The target was a polyketide cyclase/dehydrase from Halobacteria.

Target sequence: MATTTIEETHVSKVFVAADYRTVWEYITDPMNVPECYPNWTTSVAPEKRHYRGVGTRGDEFTMTPHLDEESGVVDFEIDAGSPVERPRSRLFAIDEHHCLLIHLAVRWEGVDDHGWQEHKRETDEDLGRMKRLVEIDS

Starting nanobody, numbered sequentially rather than by an antibody scheme: QLQLVESGGGLVQAGGSLRLSCTASGSVNNMGWFRQGPGKEREFVAYILRILDSTYYADSVKGRFTISRDNAKNTLYLQMNSLKSEDTAVYYCAAKQVLGTGVLYVWGKGTRVTVSS

Structure prediction before any mutation:
């Protein structure tokens, strides 16, 4: 039985030199996921009520966005079997030209210490990649 | 209100080629092509991302179709080669808009492609 502690969570964060709408539009479109997260996702295709993705190991998953622009909520529900994951992100405007993006990862059951450390590192790298991509276009 | 206008559809023999165009009335983000064949649901064909022009294709068209765009002209293209009868469909241009609670496509009226045997 897992004991949930603060060490079983990880917050990735980046400061993005772009306006709120620009960052919002990039991070909320699931079609951008393979560009932003190439270590995790090979392709995404739209379907009627969700998106179908293919992971880098060939695994299929569905992705369902849960968004609230006013509150900056960017949650993607990922269904690749059990358990269903819901990565949680929040976007904050700092000023007219700067945003803060945060992402909460919660350690899932069955991942070993090495896999969890890898996930934390990869998530930090992914947010860094998102920042660079958006700032190029700004 | 963003509007998308497709052109370039027509009748072509199997093995032939067509080039579709889609002109947007205003600023656009990610764009793509979808199609709907007789008696079928609308399906994804190809998509192009705004920042790096990264492209993605449905398996059924990989290697035969090429999506591209000219940002200066606000125009999206679909080069369709080695056409098959299964490619017969109305082809729709779509642009992604992101709204507070969802992701929404703005659609053109479509352009008809008929591939004859």
């Amino acid at each position: 039985m897992a004991t949930t502690t603060i060490e079983e969570t990880h917050v990735s964060k980046v400061f993005v030199a772009a306006d709120y709408r620009t960052v919002w539009e990039y991070i909320t479109d699931p079609m951008n996921v393979p560009e932003c997260y190439p270590n995790w996702t090979t392709s995404v295709a739209p379907e009627k009520r969700h998106y179908r993705g293919v992971g880098t190991r060939g695994d299929e998953f569905t992705m369902t966005p849960h968004l609230d622009e006013e509150s900056g909520v960017v949650d993607f529900e990922i269904d690749a079997g059990s358990p269903v994951e819901r990565p949680r992100s929040r976007l904050f405007a700092i000023d007219e030209h700067h945003c803060l993006l945060i992402h909460l990862a919660v350690r899932w059951e069955g991942v070993d210490d090495h896999g969890w450390q890898e996930h934390k590192r990869e998530t930090d790298e992914d947010l860094g990649r998102m920042k660079r991509l958006v700032e190029i276009d700004s | 209100q963003l509007q998308l206008v497709e052109s370039g559809g027509g009748l072509v023999q199997a093995g032939g080629s067509l080039r579709l165009s889609c002109t947007a009335s205003g600023s656009v983000n990610n764009m793509g092509w979808f199609r709907q064949g007789p008696g079928k649901e609308r399906e994804f064909v190809a998509y192009i991302l705004r920042i790096l022009d990264s492209t993605y294709y449905a398996d059924s068209v990989k290697g035969r179709f090429t999506i591209s765009r000219d940002n200066a002209k606000n125009t999206l293209y679909l080069q369709m080669n080695s056409l098959k009868s299964e490619d017969t469909a109305v082809y729709y241009c779509a642009a992604k808009q992101v709204l507070g609670t969802g992701v929404l496509y703005v659609w053109g009226k479509g352009t008809r492609v008929t591939v004859s045997s």

Every statement about binding came from a computed assessment of a predicted structure, with nothing measured.

Trial 1 made the mutation Leu49Phe in the binder's CDR2, where the leucine rested against target Met31 and Glu35. The result was a large predicted loss, and the starting design remained the baseline. The variant could not be placed on the target with confidence, so there were no new contacts to read. Phenylalanine is larger and flatter than leucine, and its ring may not have fitted against this helical stretch of the target.

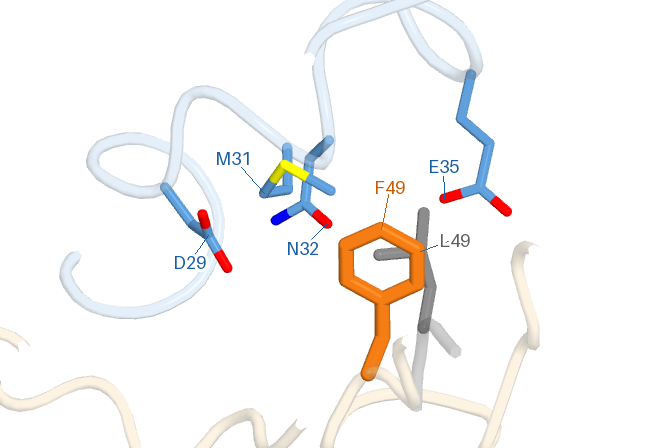
Leu49Phe, with the old side chain in gray, the new one in orange, and target Asp29, Met31, Asn32 and Glu35 in blue. Throughout, dashed lines are the polar contacts of just the one model drawn; the description keeps to bonds found in a majority of the models.

Trial 2 tested Leu49Tyr, replacing the same binder leucine beside target Met31 and Glu35. By the model, this variant was far less likely to bind, and it was dropped. No reliable arrangement of the complex emerged. Since a ring fared badly with or without a hydroxyl, size and shape seemed a likelier cause than polarity.

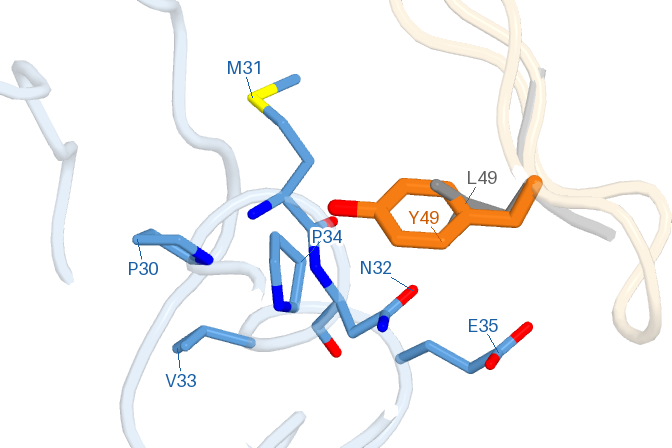
Leu49Tyr laid onto the baseline pose, with the target stretch from Pro30 to Glu35.

Trial 3 introduced Asn30Asp in CDR1, at a binder asparagine that hydrogen-bonded to target Asp29 and Asn32. Predicted affinity fell steeply, and the baseline stood. The model was left unsure where the binder sat. Aspartate has nearly the shape of asparagine, but its side chain cannot donate a hydrogen bond, and its negative charge would probably have been repelled by target Asp29.

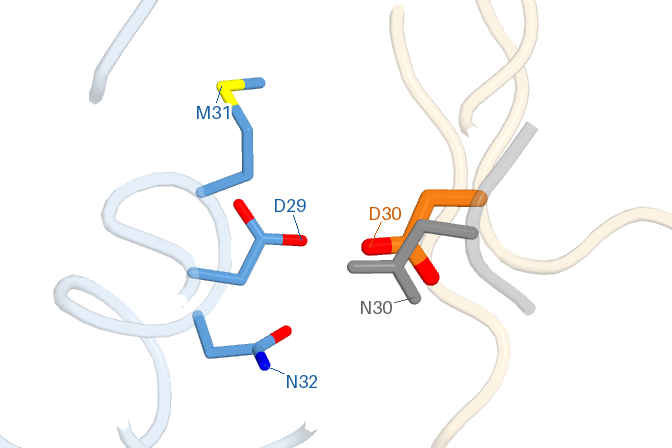
Asn30Asp beside target Asp29, Met31 and Asn32.

In trial 4, Tyr47Asp changed a binder residue at the start of CDR2 whose ring lay against target Met31. The mutation was expected to hurt badly and was not kept. The predicted complex was too uncertain to inspect. Aromatic rings pair well with methionine, and a short, charged aspartate presumably gave up that packing while bringing another acid toward an already acidic surface.

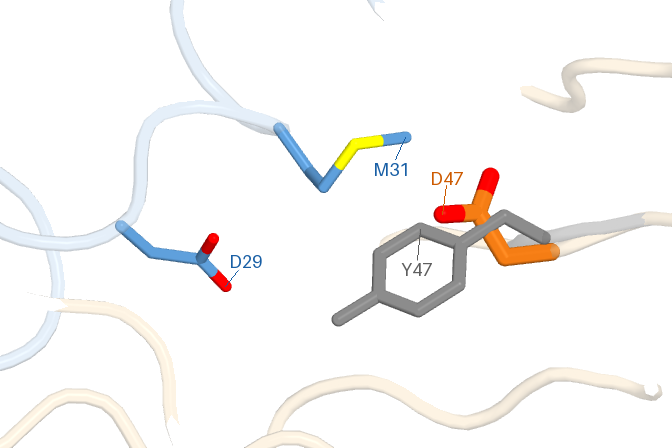
Tyr47Asp overlaid on the baseline pose, with target Asp29 and Met31.

Trial 5 made Ile51Met in CDR2, where the isoleucine was in contact with target Tyr26, Leu133 and Asp137, all in helices. Predicted affinity was about the same, so the baseline kept isoleucine. Methionine held those contacts and also reached target Val134, while binder Ser54 picked up packing against target Glu35. The patch appeared to accept another hydrophobic side chain of similar size, though the added contacts brought no evident benefit.

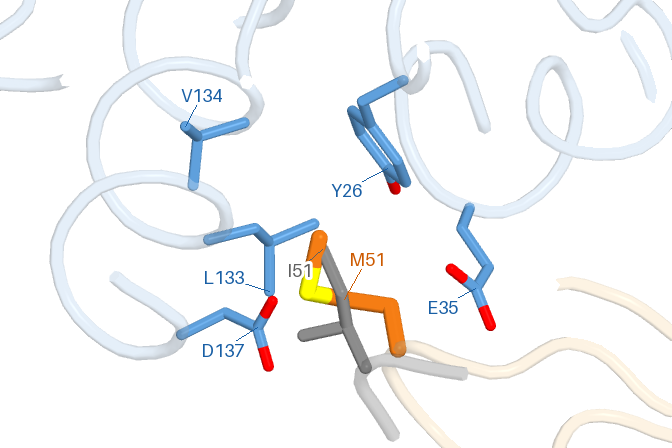
Ile51Met among target Tyr26, Glu35, Leu133, Val134 and Asp137.

Trial 6 tested Ile51Gly at the same binder position, facing target Tyr26, Leu133 and Asp137. This gave a large predicted loss and was set aside. The model found no dependable binding mode. Read alongside the methionine variant, the result suggested that the position needed nonpolar bulk to cover the target's helices. Glycine offered none and may also have loosened the loop.

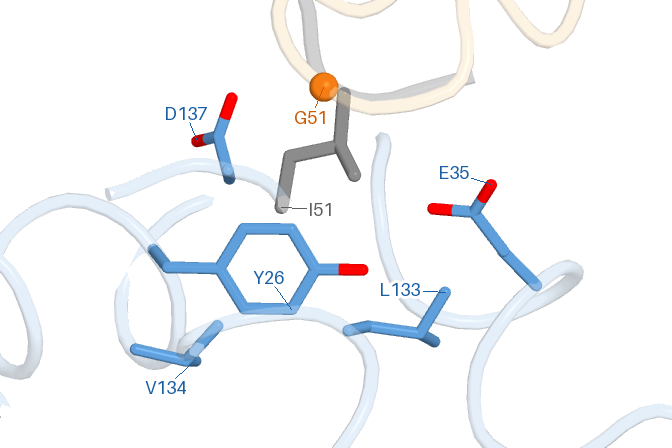
Ile51Gly, shown with target Tyr26, Glu35, Leu133, Val134 and Asp137.

Trial 7 moved to CDR3 with Leu99Gly, at a binder leucine that had no consistent contact with the target. Predicted affinity rose, and the variant became the baseline. The backbone of Gly99 now formed a hydrogen bond to target Glu25. Glycine can adopt backbone angles that are unfavorable for other residues, so it may have let the loop turn toward the glutamate, at little cost in lost packing.

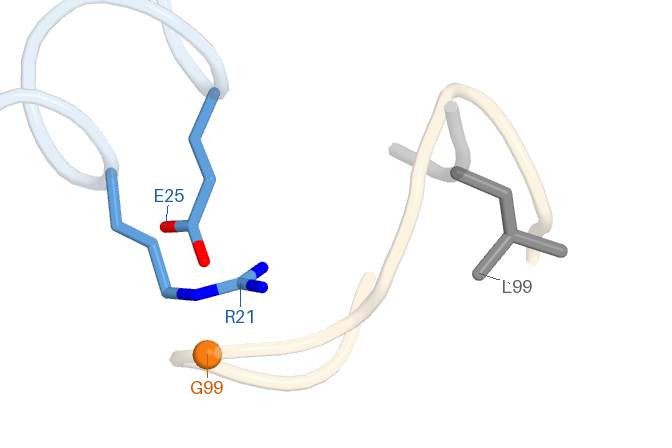
Leu99Gly near target Arg21 and Glu25, with the earlier binder laid onto the new pose.

Trial 8 added Asn30Gln to the Gly99 baseline, changing the CDR1 amide that hydrogen-bonded to target Asp29 and Asn32. The model rated the variant much less likely to bind, and asparagine stayed. Gln30 kept the bond to Asn32 but lost the one to Asp29, and a salt bridge gained between binder Lys96 and target Asp29 did not make up the difference. The extra methylene probably pushed the amide out of register. Together with Asn30Asp, this suggested that both length and hydrogen-bonding chemistry mattered here.

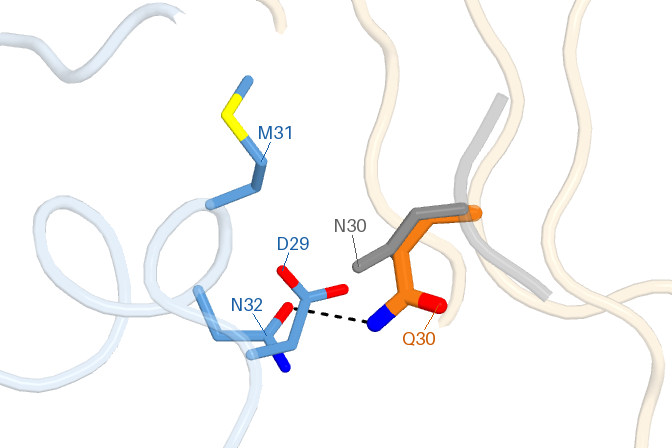
Asn30Gln next to target Asp29, Met31 and Asn32.

In trial 9, the mutation was Thr101Ser, at a CDR3 threonine that only grazed target Arg21 and Glu69. It was a predicted gain and was carried forward with Gly99. The serine had no persistent target contact in this structure, so the contacts did not explain the improvement. One possibility was that removing threonine's branching methyl group let the loop settle more easily.

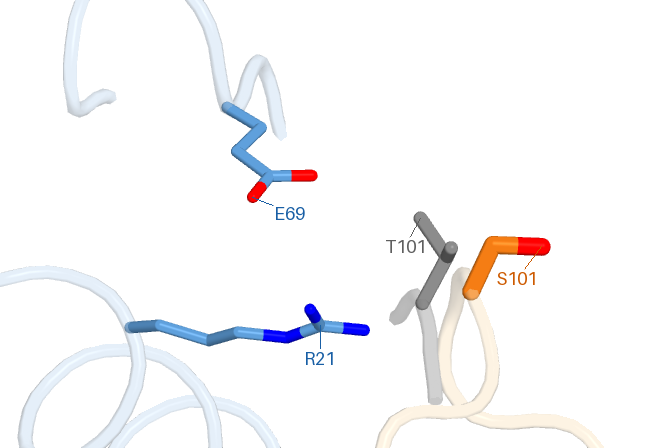
Thr101Ser with target Arg21 and Glu69.

Trial 10 applied Leu49Tyr to the baseline carrying Gly99 and Ser101, in which binder Leu49 still leaned on target Met31 and Glu35. Predicted affinity again fell sharply, and the leucine was retained. As before, the variant had no trustworthy placement. The changes in CDR3 had apparently done nothing to make room for a ring at this CDR2 position.

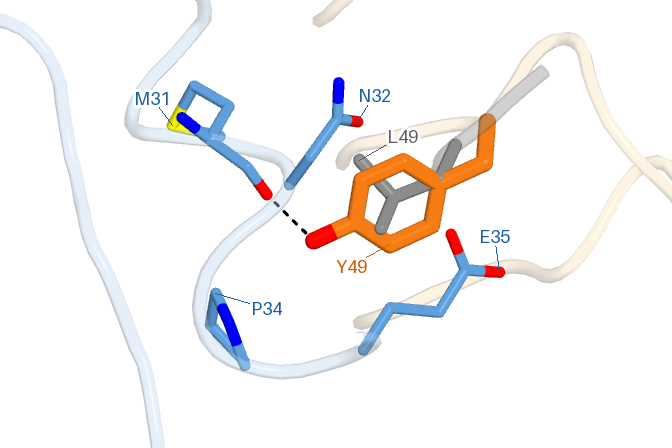
Leu49Tyr alongside target Met31, Asn32, Pro34 and Glu35.

Trial 11 made Val103Ile in CDR3, where the binder valine used its backbone to hydrogen-bond to Tyr51, on a strand of the target. The mutation was expected to hurt, and the baseline was unchanged. The hydrogen bond disappeared, and isoleucine made only glancing contact with target Thr28, Tyr51, Pro65 and Leu67. The longer side chain may have nudged the backbone away from its partner without packing firmly in return.

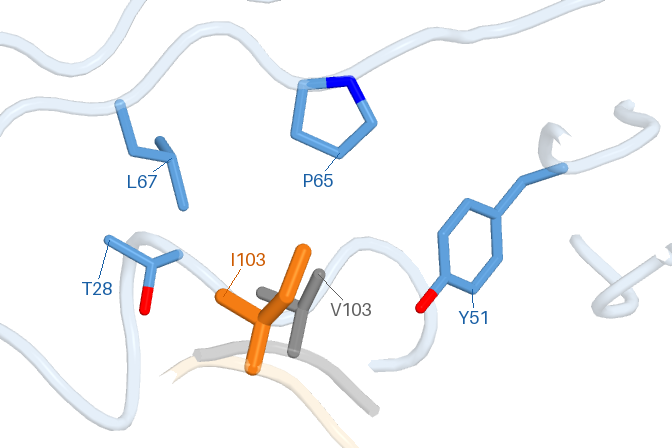
Val103Ile among target Thr28, Tyr51, Pro65 and Leu67.

Trial 12 tested Ser54Met, at a CDR2 serine that formed a hydrogen bond with target Glu35. The predicted loss was large, and the serine stayed. Methionine lay against the glutamate but no longer hydrogen-bonded to it. A small hydroxyl is a good partner for a carboxylate, and replacing it with a long nonpolar chain probably left that charge partly covered and poorly satisfied.

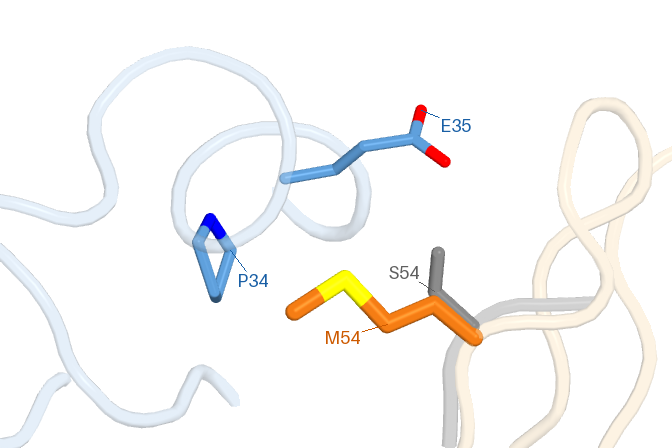
Ser54Met beside target Pro34 and Glu35.

In trial 13, Gly100Tyr replaced a CDR3 glycine that lightly brushed target Glu25. By the model, the variant was less likely to bind, and it was not adopted. The tyrosine found no lasting partner on the target, so the contacts said little about the cause. It may have restricted the loop next to binder Gly99 while adding no packing of its own.

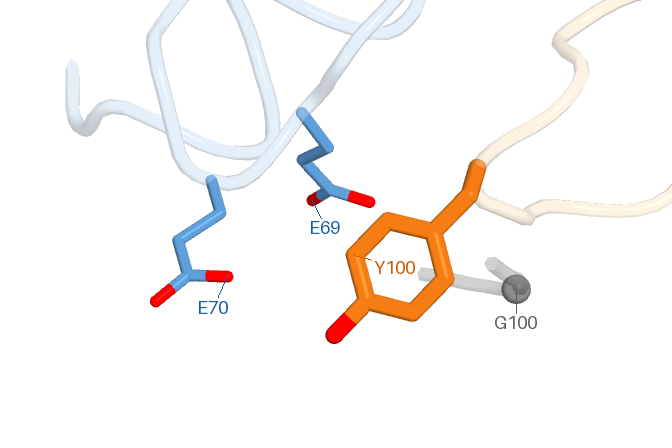
Gly100Tyr with target Glu69 and Glu70, the earlier binder superimposed on the new pose.

Trial 14 introduced Leu104Pro farther along CDR3, where the leucine made no regular contact with the target. The mutation was expected to help, and it joined Gly99 and Ser101 in the baseline. Proline did not engage the target either, leaving the gain unexplained by direct contact. Its ring restricts the backbone, and it might have steadied the loop between binder Val103 and Tyr105 in a shape suited to the target.

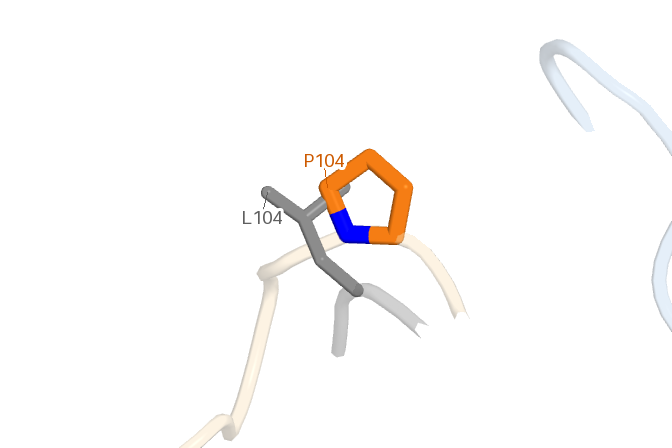
Leu104Pro, with no target residue near enough to be drawn.

Trial 15 made Ser101Leu in CDR3, where the serine, in the Pro104 baseline, was hydrogen-bonded to target Thr28. Predicted affinity fell a long way, and the mutation was discarded. Leucine gave up that bond and settled against target Arg21, Trp24 and Glu69. Elsewhere, binder Tyr47 lost its hydrogen bond to the backbone of target Met31 and its contact with target Ala45, and binder Tyr105 came away from target Pro46. Accommodating the leucine seemed to have shifted the binder at the expense of the wider interface. Serine's advantage over both threonine and leucine was consistent with a preference for a small side chain here.

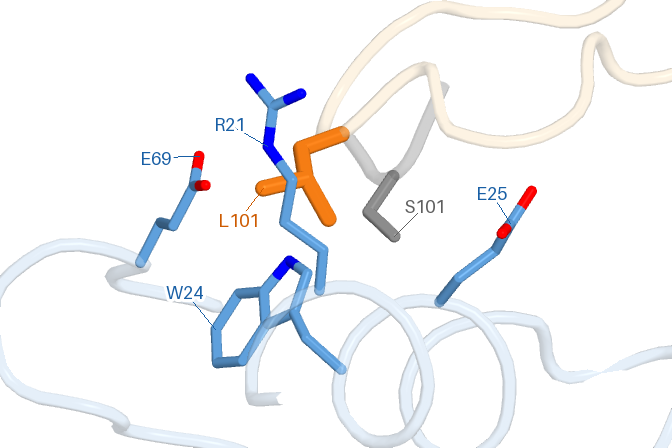
Ser101Leu near target Arg21, Trp24, Glu25 and Glu69, with the earlier binder laid onto the new pose.

The best design of the series carried Leu99Gly, Thr101Ser and Leu104Pro. By the model, it was far more likely to bind than the starting nanobody, and its interface was predicted with confidence.

Final sequence: QLQLVESGGGLVQAGGSLRLSCTASGSVNNMGWFRQGPGKEREFVAYILRILDSTYYADSVKGRFTISRDNAKNTLYLQMNSLKSEDTAVYYCAAKQVGGSGVPYVWGKGTRVTVSS

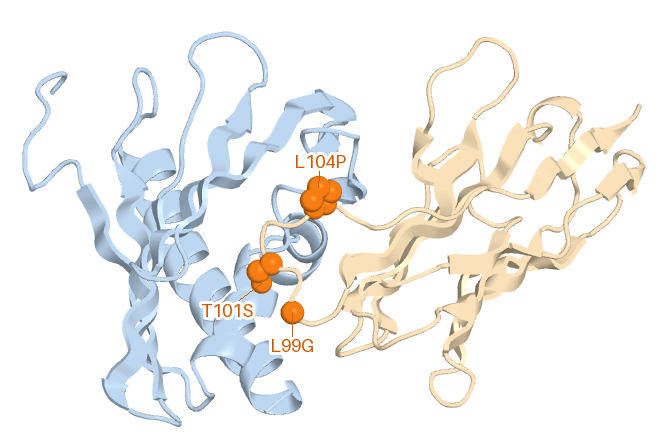
The whole final complex, with the target in pale blue, the binder in pale orange, and the side chains that differ from the start as orange spheres.

Overall, the predictions favored a binder that met the target's acidic residues with compact hydrogen-bond donors. Binder position 30 was best as asparagine, linking target Asp29 and Asn32, and position 54 as serine, paired with target Glu35. Around these, the model preferred tyrosine at binder position 47 and leucine at 49 against target Met31, and a medium-sized hydrophobic residue at 51, either isoleucine or methionine, against target Tyr26 and the C-terminal helix.

The final interface also included a salt bridge from binder Arg50 to target Asp137 and a hydrogen bond from binder Tyr105 to target Asp29. Binder Phe34, Phe44, Tyr105 and Trp107 covered the target strand from Ser43 to Pro46, while binder Leu52 and Tyr56 lay against target Leu133 and Pro34, respectively. None of these binder residues was mutated, so their individual importance remained untested.

In the binder's CDR3, the predictions favored small side chains and, apparently, a suitable backbone shape: glycine at 99 for a backbone bond to target Glu25, glycine at 100, serine at 101 within reach of target Thr28, valine at 103 and proline at 104. They argued against aromatic rings at binder position 49, aspartate at 30 or 47, a longer amide at 30, removal of the side chain at 51, a long nonpolar residue at 54, and added bulk at 100, 101 or 103.